Designing an antibody against a bacterial DUF488 family protein

The target is a bacterial protein of the DUF488 family, and the sequence used here may be one domain of it. The binding site spans strands, helices and loops, with hydrophobic side chains lying among charged ones. The binder is an antibody Fv, made of a heavy and a light variable domain. All structures and binding outcomes here come from computation, and none has been measured in an assay.

Target sequence: MSVKTKCVYDEAEPDDGFRLLVMRFWPRGVRKDRVDGWEKELGAPKDLIKDWKSGAITWAEFSKRYRTAMREQQGKIAELAERANKETITLLCSCREGNRCHRFLLKKLIAKSG

Starting antibody: VH: QVQLQESGPGLVKPSETLSLTCTVSGGSVDSTLFYWGWIRQPPGKGLEWIGSILQTGITYYNPSLKSRVTISVDTSKNQFSLKMNSMTAADTAVYYCARGAVYKNPRIQRLVLGAFGYWGQGTLVTVSS VL: QSALTQPPSVSGAPGQRVAISCTGSSAYISPGPNVHWYQQLPRTAPKLLIYGNDKRPSGVPDRFSGSQSGTSASLVITGLQPEDEADYFCQSTNVNTGIIVFGTGTKVTVL

Predicted complex (target, then binder):
């Protein structure tokens, strides 16, 4: 299984495979040809991002709410898990470096679905 | 679990327009991972692709049918549809809707409309006066 | 009229190997993972059996395998079972036009 995570502003590389944007809104300054797919509903919900950025919730609470929202996306996550056994998928979002981004939670959900 | 279900009339008069709808459940029509197709099969014969649509509304049609076929998508209803004008007895067939995968061909680094992984049960449409 | 040609029928006894060819021009069968195979049991919808020339979806037995060489693709069934009696269709997509073509179909009979 091959699932990568990248900031969408980082340079695209040939070994990125299928480049999948997982954000509710299109990030500023990103051309359409930079991504292969855009799955809005795999992004963190708008209210969840707002609560996290404002400091109103912990990362543990963010993580729990994100995983709860992804219960509605089990079909897409299972499809990505099957594809990741055959090709590389790179999950993209606009978050700066750090392990506190929903793309890392989504990577774990995909790995568990396999 | 994604499921597809065809709906529409089972009987159409010659020269009239067939209108079918595919309702998608357990998944979203509004996805860049998938595309949506219509395929038909006359009794005792093979499969004929009619056309396909992306969630953006971009369509692809079988050249032999293109002049009389319109495929559309309604993301608010999680549905996609087929209209086929000027029906004749030769159009009598089981009509299937299906979900295909969009994948990246590693050789040419381009998106390709791939295999149909999920199919509706099919609906028989008979063209008869 | 299909640009992908298959034999109309093949047969074999239980336990035997059968092969189904799918031939076309380089416009339809070209290098890359672009040939797919479907099994259709009587009175049922087609089921994806092989995709991208040689990949099996979860739940498809490993006695089904696919390959592609030149302008020909092949589906092989080893250890033929009575439940394998069905119609089999290949399919490809023209990567430049997006036009999809199904093969003419092959009936597999188990003797």
């Amino acid at each position: 299984m091959s699932v990568k995570t990248k900031c969408v502003y980082d340079e695209a590389e040939p070994d990125d495979g299928f480049r999948l944007l997982v954000m509710r809104f299109w990030p500023r300054g990103v051309r359409k040809d930079r991504v292969d797919g855009w799955e809005k509903e795999l992004g963190a919900p708008k209210d969840l991002i707002k609560d996290w950025k404002s400091g109103a919730i912990t990362w543990a609470e963010f993580s729990k709410r994100y995983r709860t929202a992804m219960r509605e996306q089990q079909g897409k996550i299972a499809e990505l898990a099957e594809r990741a056994n055959k090709e590389t998928i790179t999950l993209l979002c606009s978050c700066r470096e750090g392990n506190r981004c929903h793309r890392f939670l989504l990577k774990k959900l995909i790995a568990k679905s396999g | 679990q994604v499921q597809l279900q065809e709906s529409g009339p089972g009987l159409v008069k010659p020269s009239e327009t067939l209108s079918l709808t595919c309702t998608v459940s357990g998944g979203s029509v509004d996805s860049t991972l998938f595309y949506w197709g219509w395929i038909r099969q006359p009794p005792g014969k093979g499969l004929e692709w009619i056309g396909s649509i992306l969630q953006t509304g971009i369509t692809y049609y079988n050249p032999s049918l293109k002049s009389r076929v319109t495929i559309s998508v309604d993301t608010s209803k999680n549905q996609f549809s087929l209209k086929m004008n000027s029906m004749t007895a030769a159009d009598t067939a089981v009509y299937y809707c299906a979900r295909g995968a969009v994948y990246k061909n590693p050789r040419i680094q381009r998106l390709v409309l791939g295999a149909f992984g999920y199919w509706g049960q099919g609906t028989l449409v008979t063209v008869s006066s | 009229q299909s640009a992908l040609t298959q034999p109309p029928s093949v047969s074999g006894a239980p336990g035997q190997r059968v092969a189904i060819s799918c031939t076309g021009s380089s416009a339809y069968i070209s290098p890359g993972p672009n040939v797919h195979w479907y099994q259709q049991l009587p009175r049922t919808a087609p089921k994806l059996l092989i995709y991208g020339n040689d990949k099996r979806p979860s739940g498809v037995p490993d006695r089904f395998s696919g390959s592609q060489s030149g302008t020909s693709a092949s589906l092989v069934i080893t250890g033929l079972q009575p439940e394998d009696e069905a119609d089999y269709f290949c399919q490809s997509t023209n990567v430049n036009t997006g036009i999809i073509v199904f093969g003419t179909g092959t009936k597999v009979t188990v003797l």

Residues are numbered sequentially along each chain, not by an antibody numbering scheme. Antibody residues are marked heavy or light. The target's strands contribute Phe18, Leu20, Gly37, Trp38 and Glu39 to the site, its helices Pro14, Lys76, Glu79, Leu80, Arg83 and Lys86, and its loops Gly17, Asp36 and Glu87. The starting antibody meets this surface mainly through two heavy-chain loops, CDR-H1 and CDR-H3. Each mutant is made from, and compared with, the best design so far, called the template.

If heavy Ser31→Phe and Thr32→Ser are applied together in CDR-H1, binding is predicted to go up. Heavy Ser31 hydrogen bonds to target Glu39, whereas the phenylalanine packs against target Glu39, Lys76, Glu79 and Leu80. An aromatic ring plausibly suits this patch because even charged side chains have hydrocarbon stems to lie against. Heavy Ser32 keeps the threonine's hydrogen bonds to target Glu39 but gives up its contacts with Gly37 and Trp38. Elsewhere, heavy Asp30 gains a backbone hydrogen bond to target Lys76, while heavy Leu33 and Lys104 shed some contacts. The result belongs to the pair, and both mutations enter the template.

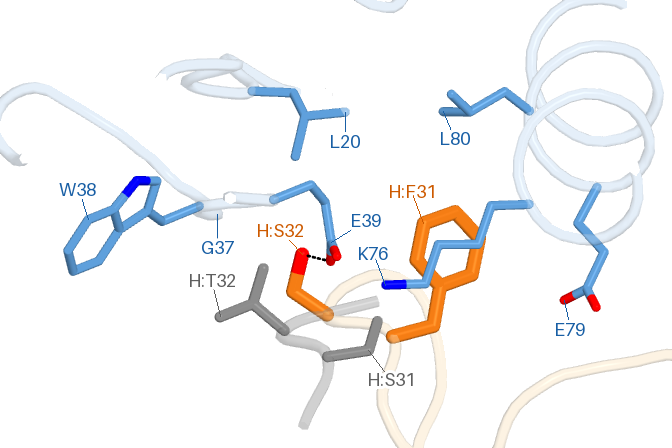
Heavy Ser31→Phe and Thr32→Ser near target Glu39, Lys76, Glu79 and Leu80, with old side chains in gray, new ones in orange and target residues in blue. Here and below, any dashes link polar atoms that lie close in one sampled model; only those that persist from model to model count as bonds in the text.

With heavy Ser32→Asp, the antibody is predicted to rank far below the template. The serine hydrogen bonds to target Glu39 through both its backbone and its hydroxyl. The mutant cannot be placed on the target with confidence, so its contacts are unknown. A reasonable inference is that replacing a hydrogen-bond donor with a negative charge is costly beside a glutamate. The serine stays.

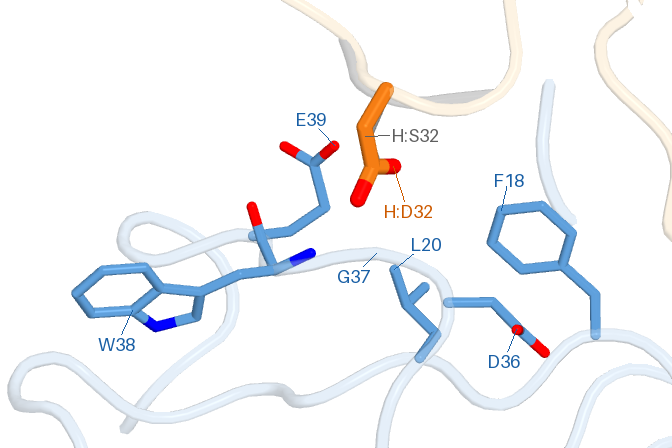
Heavy Ser32→Asp, laid onto the template's pose, near target Gly37, Trp38 and Glu39.

Under heavy Phe31→Val, predicted binding is severely impaired, and no reliable bound structure emerges. Valine is hydrophobic, but it is short and branches next to the backbone. It probably cannot span the patch from target Glu39 to Leu80 as the ring does, nor can it hydrogen bond as the original serine did. The template keeps phenylalanine.

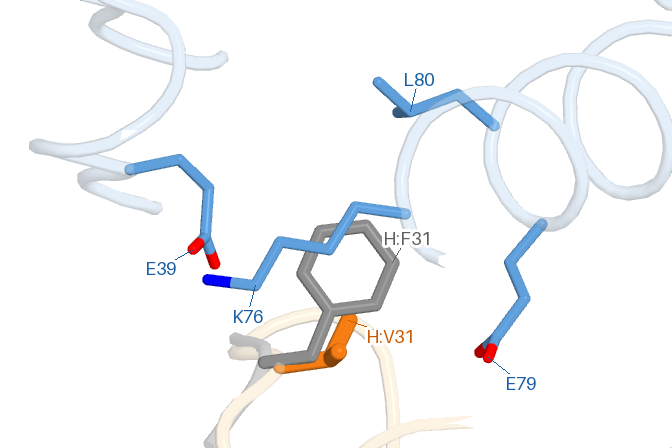
Heavy Phe31→Val, laid onto the template's pose, with target Glu39, Lys76, Glu79 and Leu80.

The heavy Leu33→Ile mutant is expected to engage the target far more weakly. In the template, this CDR-H1 leucine packs against target Phe18, Leu80 and Arg83, and its backbone hydrogen bonds to Arg83. Isoleucine has the same atoms with the branch moved toward the backbone, yet the mutant's binding mode is left uncertain. This suggests that the position depends on shape as well as hydrophobicity, and leucine is retained.

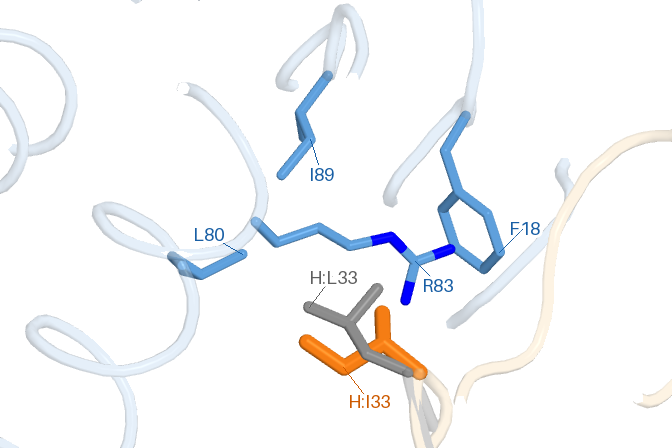
Heavy Leu33→Ile, laid onto the template's pose, with target Phe18, Leu80, Arg83 and Ile89.

For heavy Val102→Trp, in CDR-H3, the computed affinity declines. Both residues hydrogen bond to target Arg83 through the backbone, and the large indole adds no packing of its own. Heavy Ser32 gains contact with target Gly37, and heavy Lys104 a hydrogen bond to the backbone of target Gly17, so the contacts do not explain the loss. The mutation is dropped.

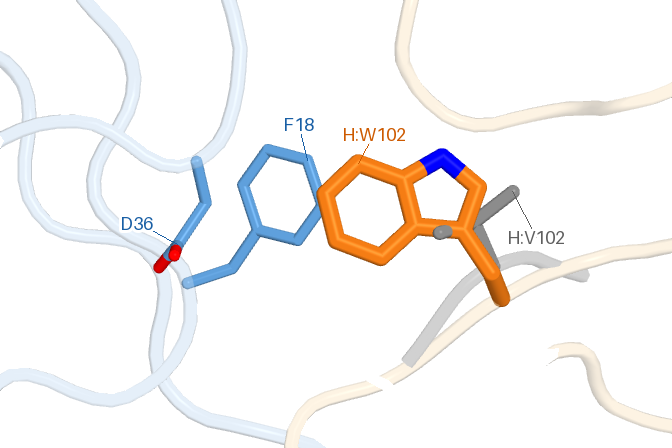
Heavy Val102→Trp with target Phe18 and Asp36.

If heavy Gly26→Arg and Leu33→Glu are combined in CDR-H1, predicted binding falls sharply. The glycine only grazes target Glu79, while the leucine sits against target Phe18, Leu80 and Arg83. No trustworthy complex is obtained for the mutant. Burying a carboxylate against hydrophobic residues is a likely penalty, even with an arginine nearby, but the loss of glycine's flexibility could also contribute. Neither mutation is kept.

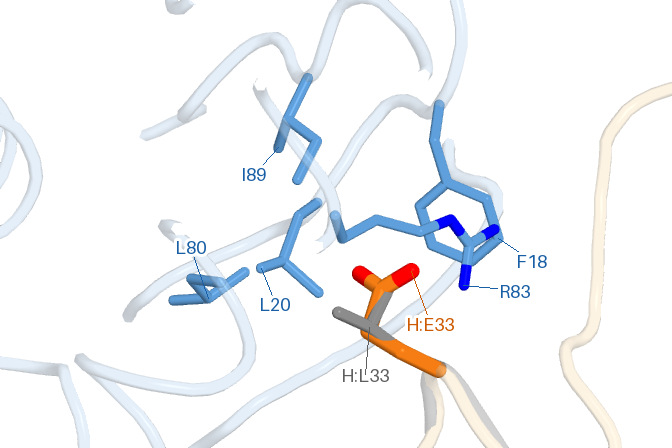
Heavy Leu33→Glu, laid onto the template's pose, among target Phe18, Leu20, Leu80, Arg83 and Ile89.

With heavy Asp30→Ser, the antibody likely ranks above the template as a binder. This CDR-H1 position hydrogen bonds to target Lys76 through its backbone both before and after the mutation. The gains lie elsewhere: heavy Gln55 in CDR-H2 hydrogen bonds to target Glu39, heavy Ser32 packs against target Gly37, and heavy Lys104 bonds to the backbone of target Gly17. The effect therefore seems indirect, perhaps because a small neutral residue lets the loops settle differently. The serine joins the template.

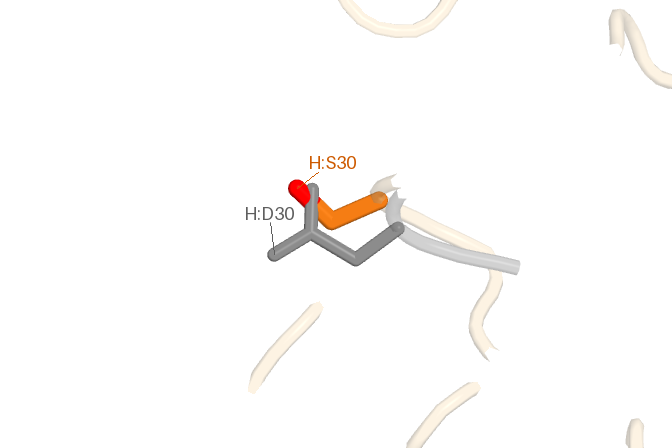
Heavy Asp30→Ser, with no target residue close enough to be drawn.

Under heavy Lys104→Ser, modelled binding is greatly impaired. This CDR-H3 lysine forms a salt bridge with target Asp36, packs against Asp36 and Gly17, and hydrogen bonds to the Gly17 backbone, while its own backbone bonds to target Glu87. Serine manages only a hydrogen bond to target Asp36. Heavy Gln109 also loses its packing on target Pro14, and heavy Leu111 its packing on target Phe18. The lysine's length and charge appear to anchor this part of the loop, and it remains.

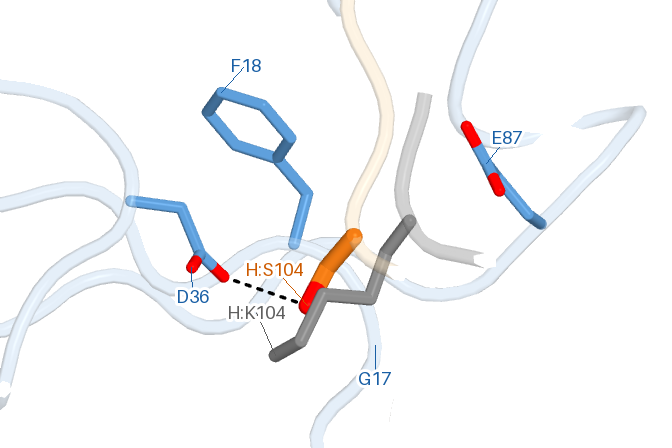
Heavy Lys104→Ser with target Gly17, Phe18, Asp36 and Glu87.

The heavy Ala101→Asp mutant is predicted to engage the target more strongly. The alanine, in CDR-H3, hardly reaches target Arg83, but the aspartate packs against it and forms a salt bridge. The gain probably comes from giving a charged partner to an arginine that the antibody already holds through backbone hydrogen bonds. This mutant becomes the template.

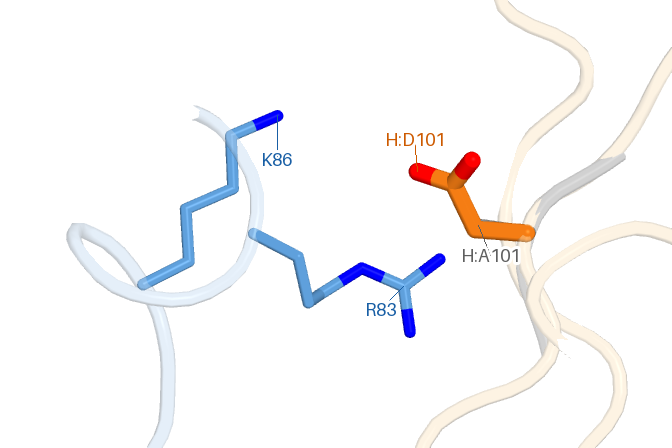
Heavy Ala101→Asp with target Arg83 and Lys86.

For heavy Tyr103→Thr, the computed affinity is about the same as the template's. The tyrosine, also in CDR-H3, merely brushes target Phe18, Arg83 and Glu87, and threonine keeps the faint contact with the latter two. The ring seems to contribute little. With nothing gained, the template is unchanged.

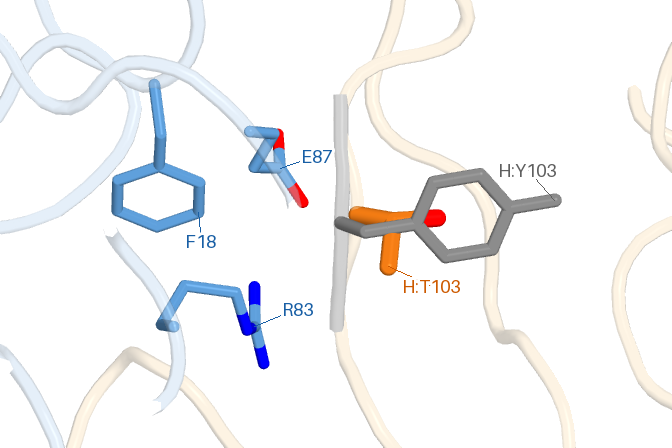
Heavy Tyr103→Thr with target Phe18, Arg83 and Glu87.

If heavy Leu33→Gln and Leu111→Phe are applied, binding is expected to drop steeply. Heavy Leu33 now packs against target Phe18, Glu79, Leu80 and Arg83, and heavy Leu111, in CDR-H3, against target Phe18 and Asp36. The mutant has no dependable modelled complex. Glutamine may be too polar for its surroundings and phenylalanine may crowd target Phe18, but the two effects cannot be separated. Both leucines stay.

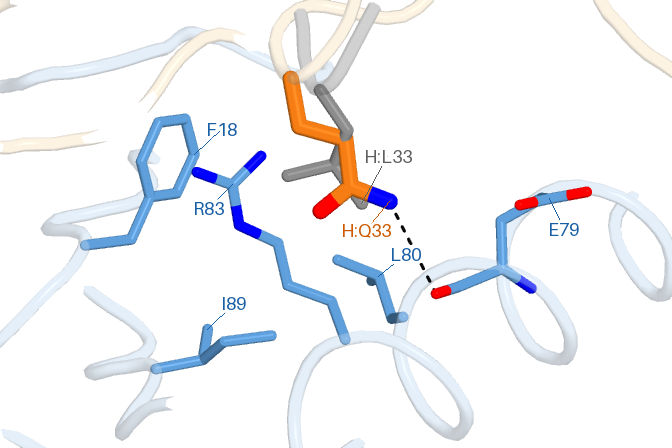
Heavy Leu33→Gln with target Phe18, Glu79, Leu80, Arg83 and Ile89.

With heavy Ser32→Thr, which restores the starting residue, the antibody likely ranks alongside the template. Threonine keeps the packing on target Gly37 and the backbone hydrogen bond to Glu39. It loses the side-chain hydrogen bond but adds packing on target Phe18 and Glu39, apparently an even trade. This suggests that heavy Phe31 supplied most of the earlier paired gain, although the template has changed since then. Serine is retained.

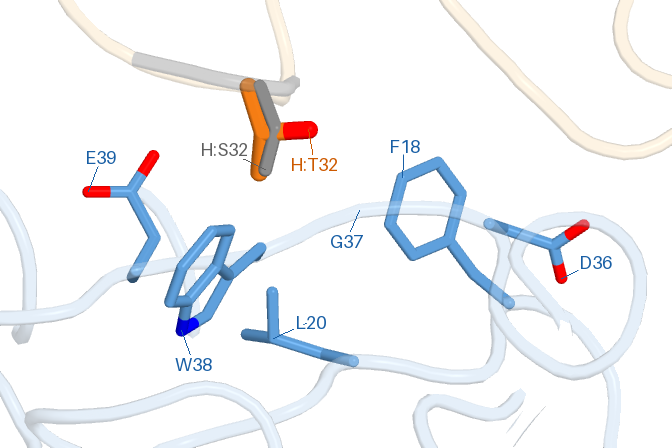
Heavy Ser32→Thr near target Phe18, Gly37 and Glu39.

Under heavy Gln109→Phe, predicted binding is preserved. Either side chain at this CDR-H3 position packs against target Pro14. Aromatic rings often sit well on proline, but here the ring finds no additional partner and seems to offer no advantage. The template keeps glutamine.

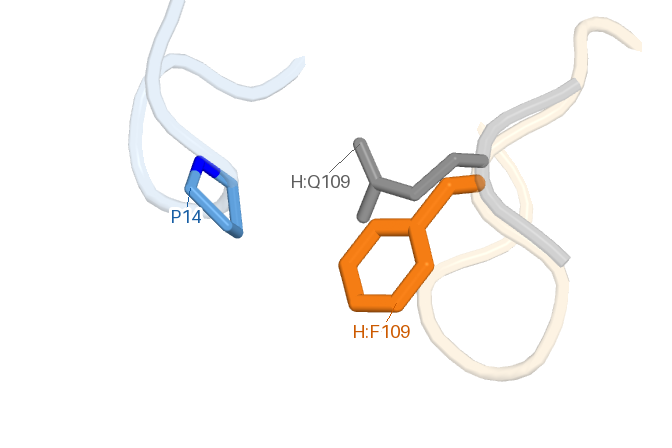
Heavy Gln109→Phe with target Pro14.

The mutant carrying heavy Ser32→Asp and Val102→Phe is expected to engage the target more weakly. In this background the aspartate can be modelled at the interface, where it hydrogen bonds to the backbone of target Trp38 but brings its negative charge close to Glu39. Heavy Phe102 only keeps the backbone bond to target Arg83. Heavy Asp101 gains a salt bridge with target Lys86, while the hydrogen bonds from heavy Ser30 to target Lys76 and from heavy Gln55 to target Glu39 disappear. Both charge repulsion and unhelpful bulk would fit the earlier single mutants at these positions, so neither can take all the blame. The pair is discarded.

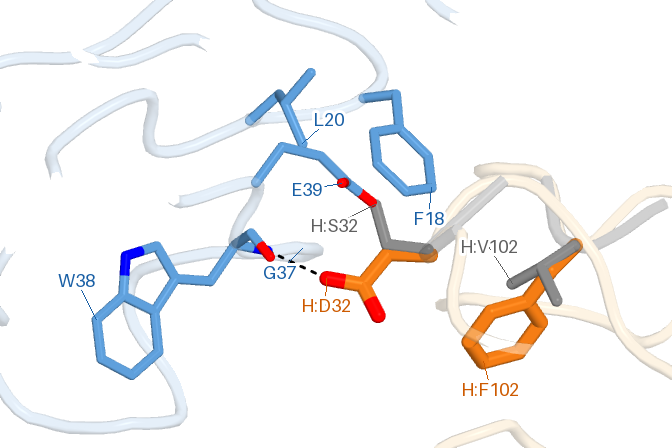
Heavy Ser32→Asp and Val102→Phe, with target Phe18, Leu20, Gly37, Trp38 and Glu39.

For heavy Ser32→Met, the computed affinity declines greatly. Methionine packs more widely than serine, touching target Phe18, Leu20, Asp36, Gly37 and Glu39. However, the hydroxyl's bond to target Glu39 is gone, as are the hydrogen bonds made by heavy Ser30 and Gln55. Since threonine loses that hydroxyl bond without penalty, the likelier cause is that the long side chain displaces its neighbors. More contact need not mean a better fit, and serine stays.

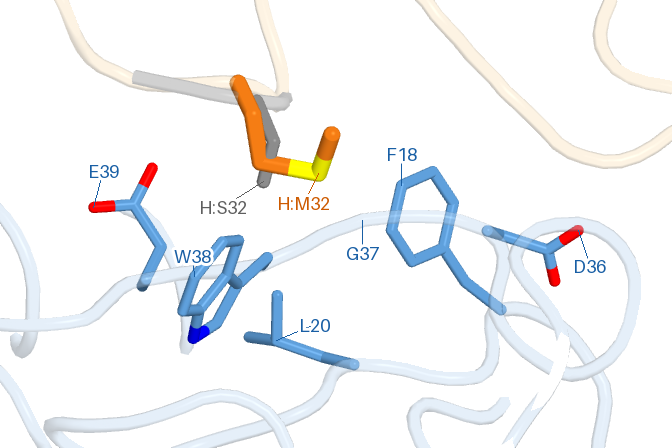
Heavy Ser32→Met among target Phe18, Leu20, Asp36, Gly37, Trp38 and Glu39.

If heavy Ser30→Ile and Phe31→Ile are applied, predicted binding goes down. Heavy Ile30 keeps the backbone hydrogen bond to target Lys76. Heavy Ile31 still packs against target Lys76 and Glu79 but no longer reaches Glu39 or Leu80, and heavy Gln55 loses its bond to target Glu39. The reduced coverage agrees with the valine result, although heavy Ile30 may share responsibility. Neither mutation is carried forward.

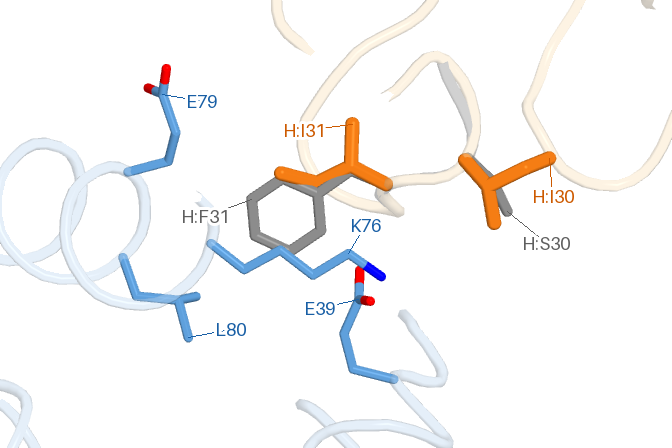
Heavy Ser30→Ile and Phe31→Ile, with target Glu39, Lys76, Glu79 and Leu80.

The best design overall carries heavy Asp30→Ser, Ser31→Phe, Thr32→Ser and Ala101→Asp, with the light chain unchanged. It is predicted to bind far better than the starting antibody, and its interface is modelled with confidence.

Final antibody: VH: QVQLQESGPGLVKPSETLSLTCTVSGGSVSFSLFYWGWIRQPPGKGLEWIGSILQTGITYYNPSLKSRVTISVDTSKNQFSLKMNSMTAADTAVYYCARGDVYKNPRIQRLVLGAFGYWGQGTLVTVSS VL: QSALTQPPSVSGAPGQRVAISCTGSSAYISPGPNVHWYQQLPRTAPKLLIYGNDKRPSGVPDRFSGSQSGTSASLVITGLQPEDEADYFCQSTNVNTGIIVFGTGTKVTVL

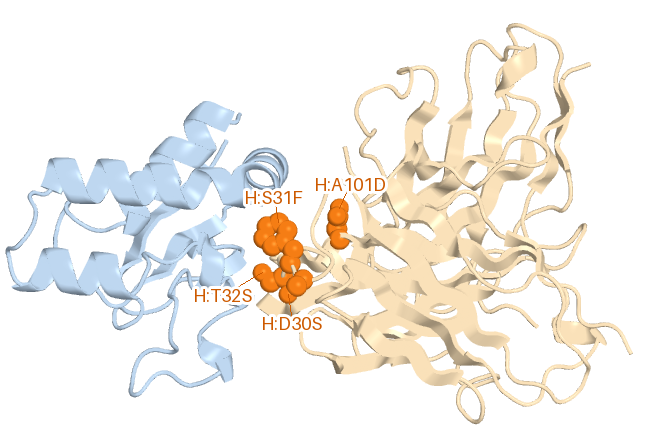
The whole final complex, with the target in pale blue, the antibody in pale orange and the side chains that differ from the start as orange spheres.

Against this target, the predictions favor a closely fitted CDR-H1. Heavy position 31 does best with phenylalanine lying across target Glu39, Lys76, Glu79 and Leu80, and heavy 33 with leucine against target Phe18, Leu80 and Arg83. Heavy 32 suits a small serine or threonine beside target Glu39, and heavy 30 prefers serine to aspartate. In CDR-H3 the predictions favor complementary charges, with heavy Asp101 facing target Arg83 and heavy Lys104 facing target Asp36. Heavy Arg99 also pairs with target Glu79, though it is not tested by mutation. Heavy 103 and 109 tolerate the substitutions tried.

The predictions argue against valine or isoleucine at heavy 31, an acidic or long side chain at heavy 32, a large aromatic at heavy 102 and a short, uncharged residue at heavy 104. They also argue against replacing heavy Leu33, even with a residue as similar as isoleucine.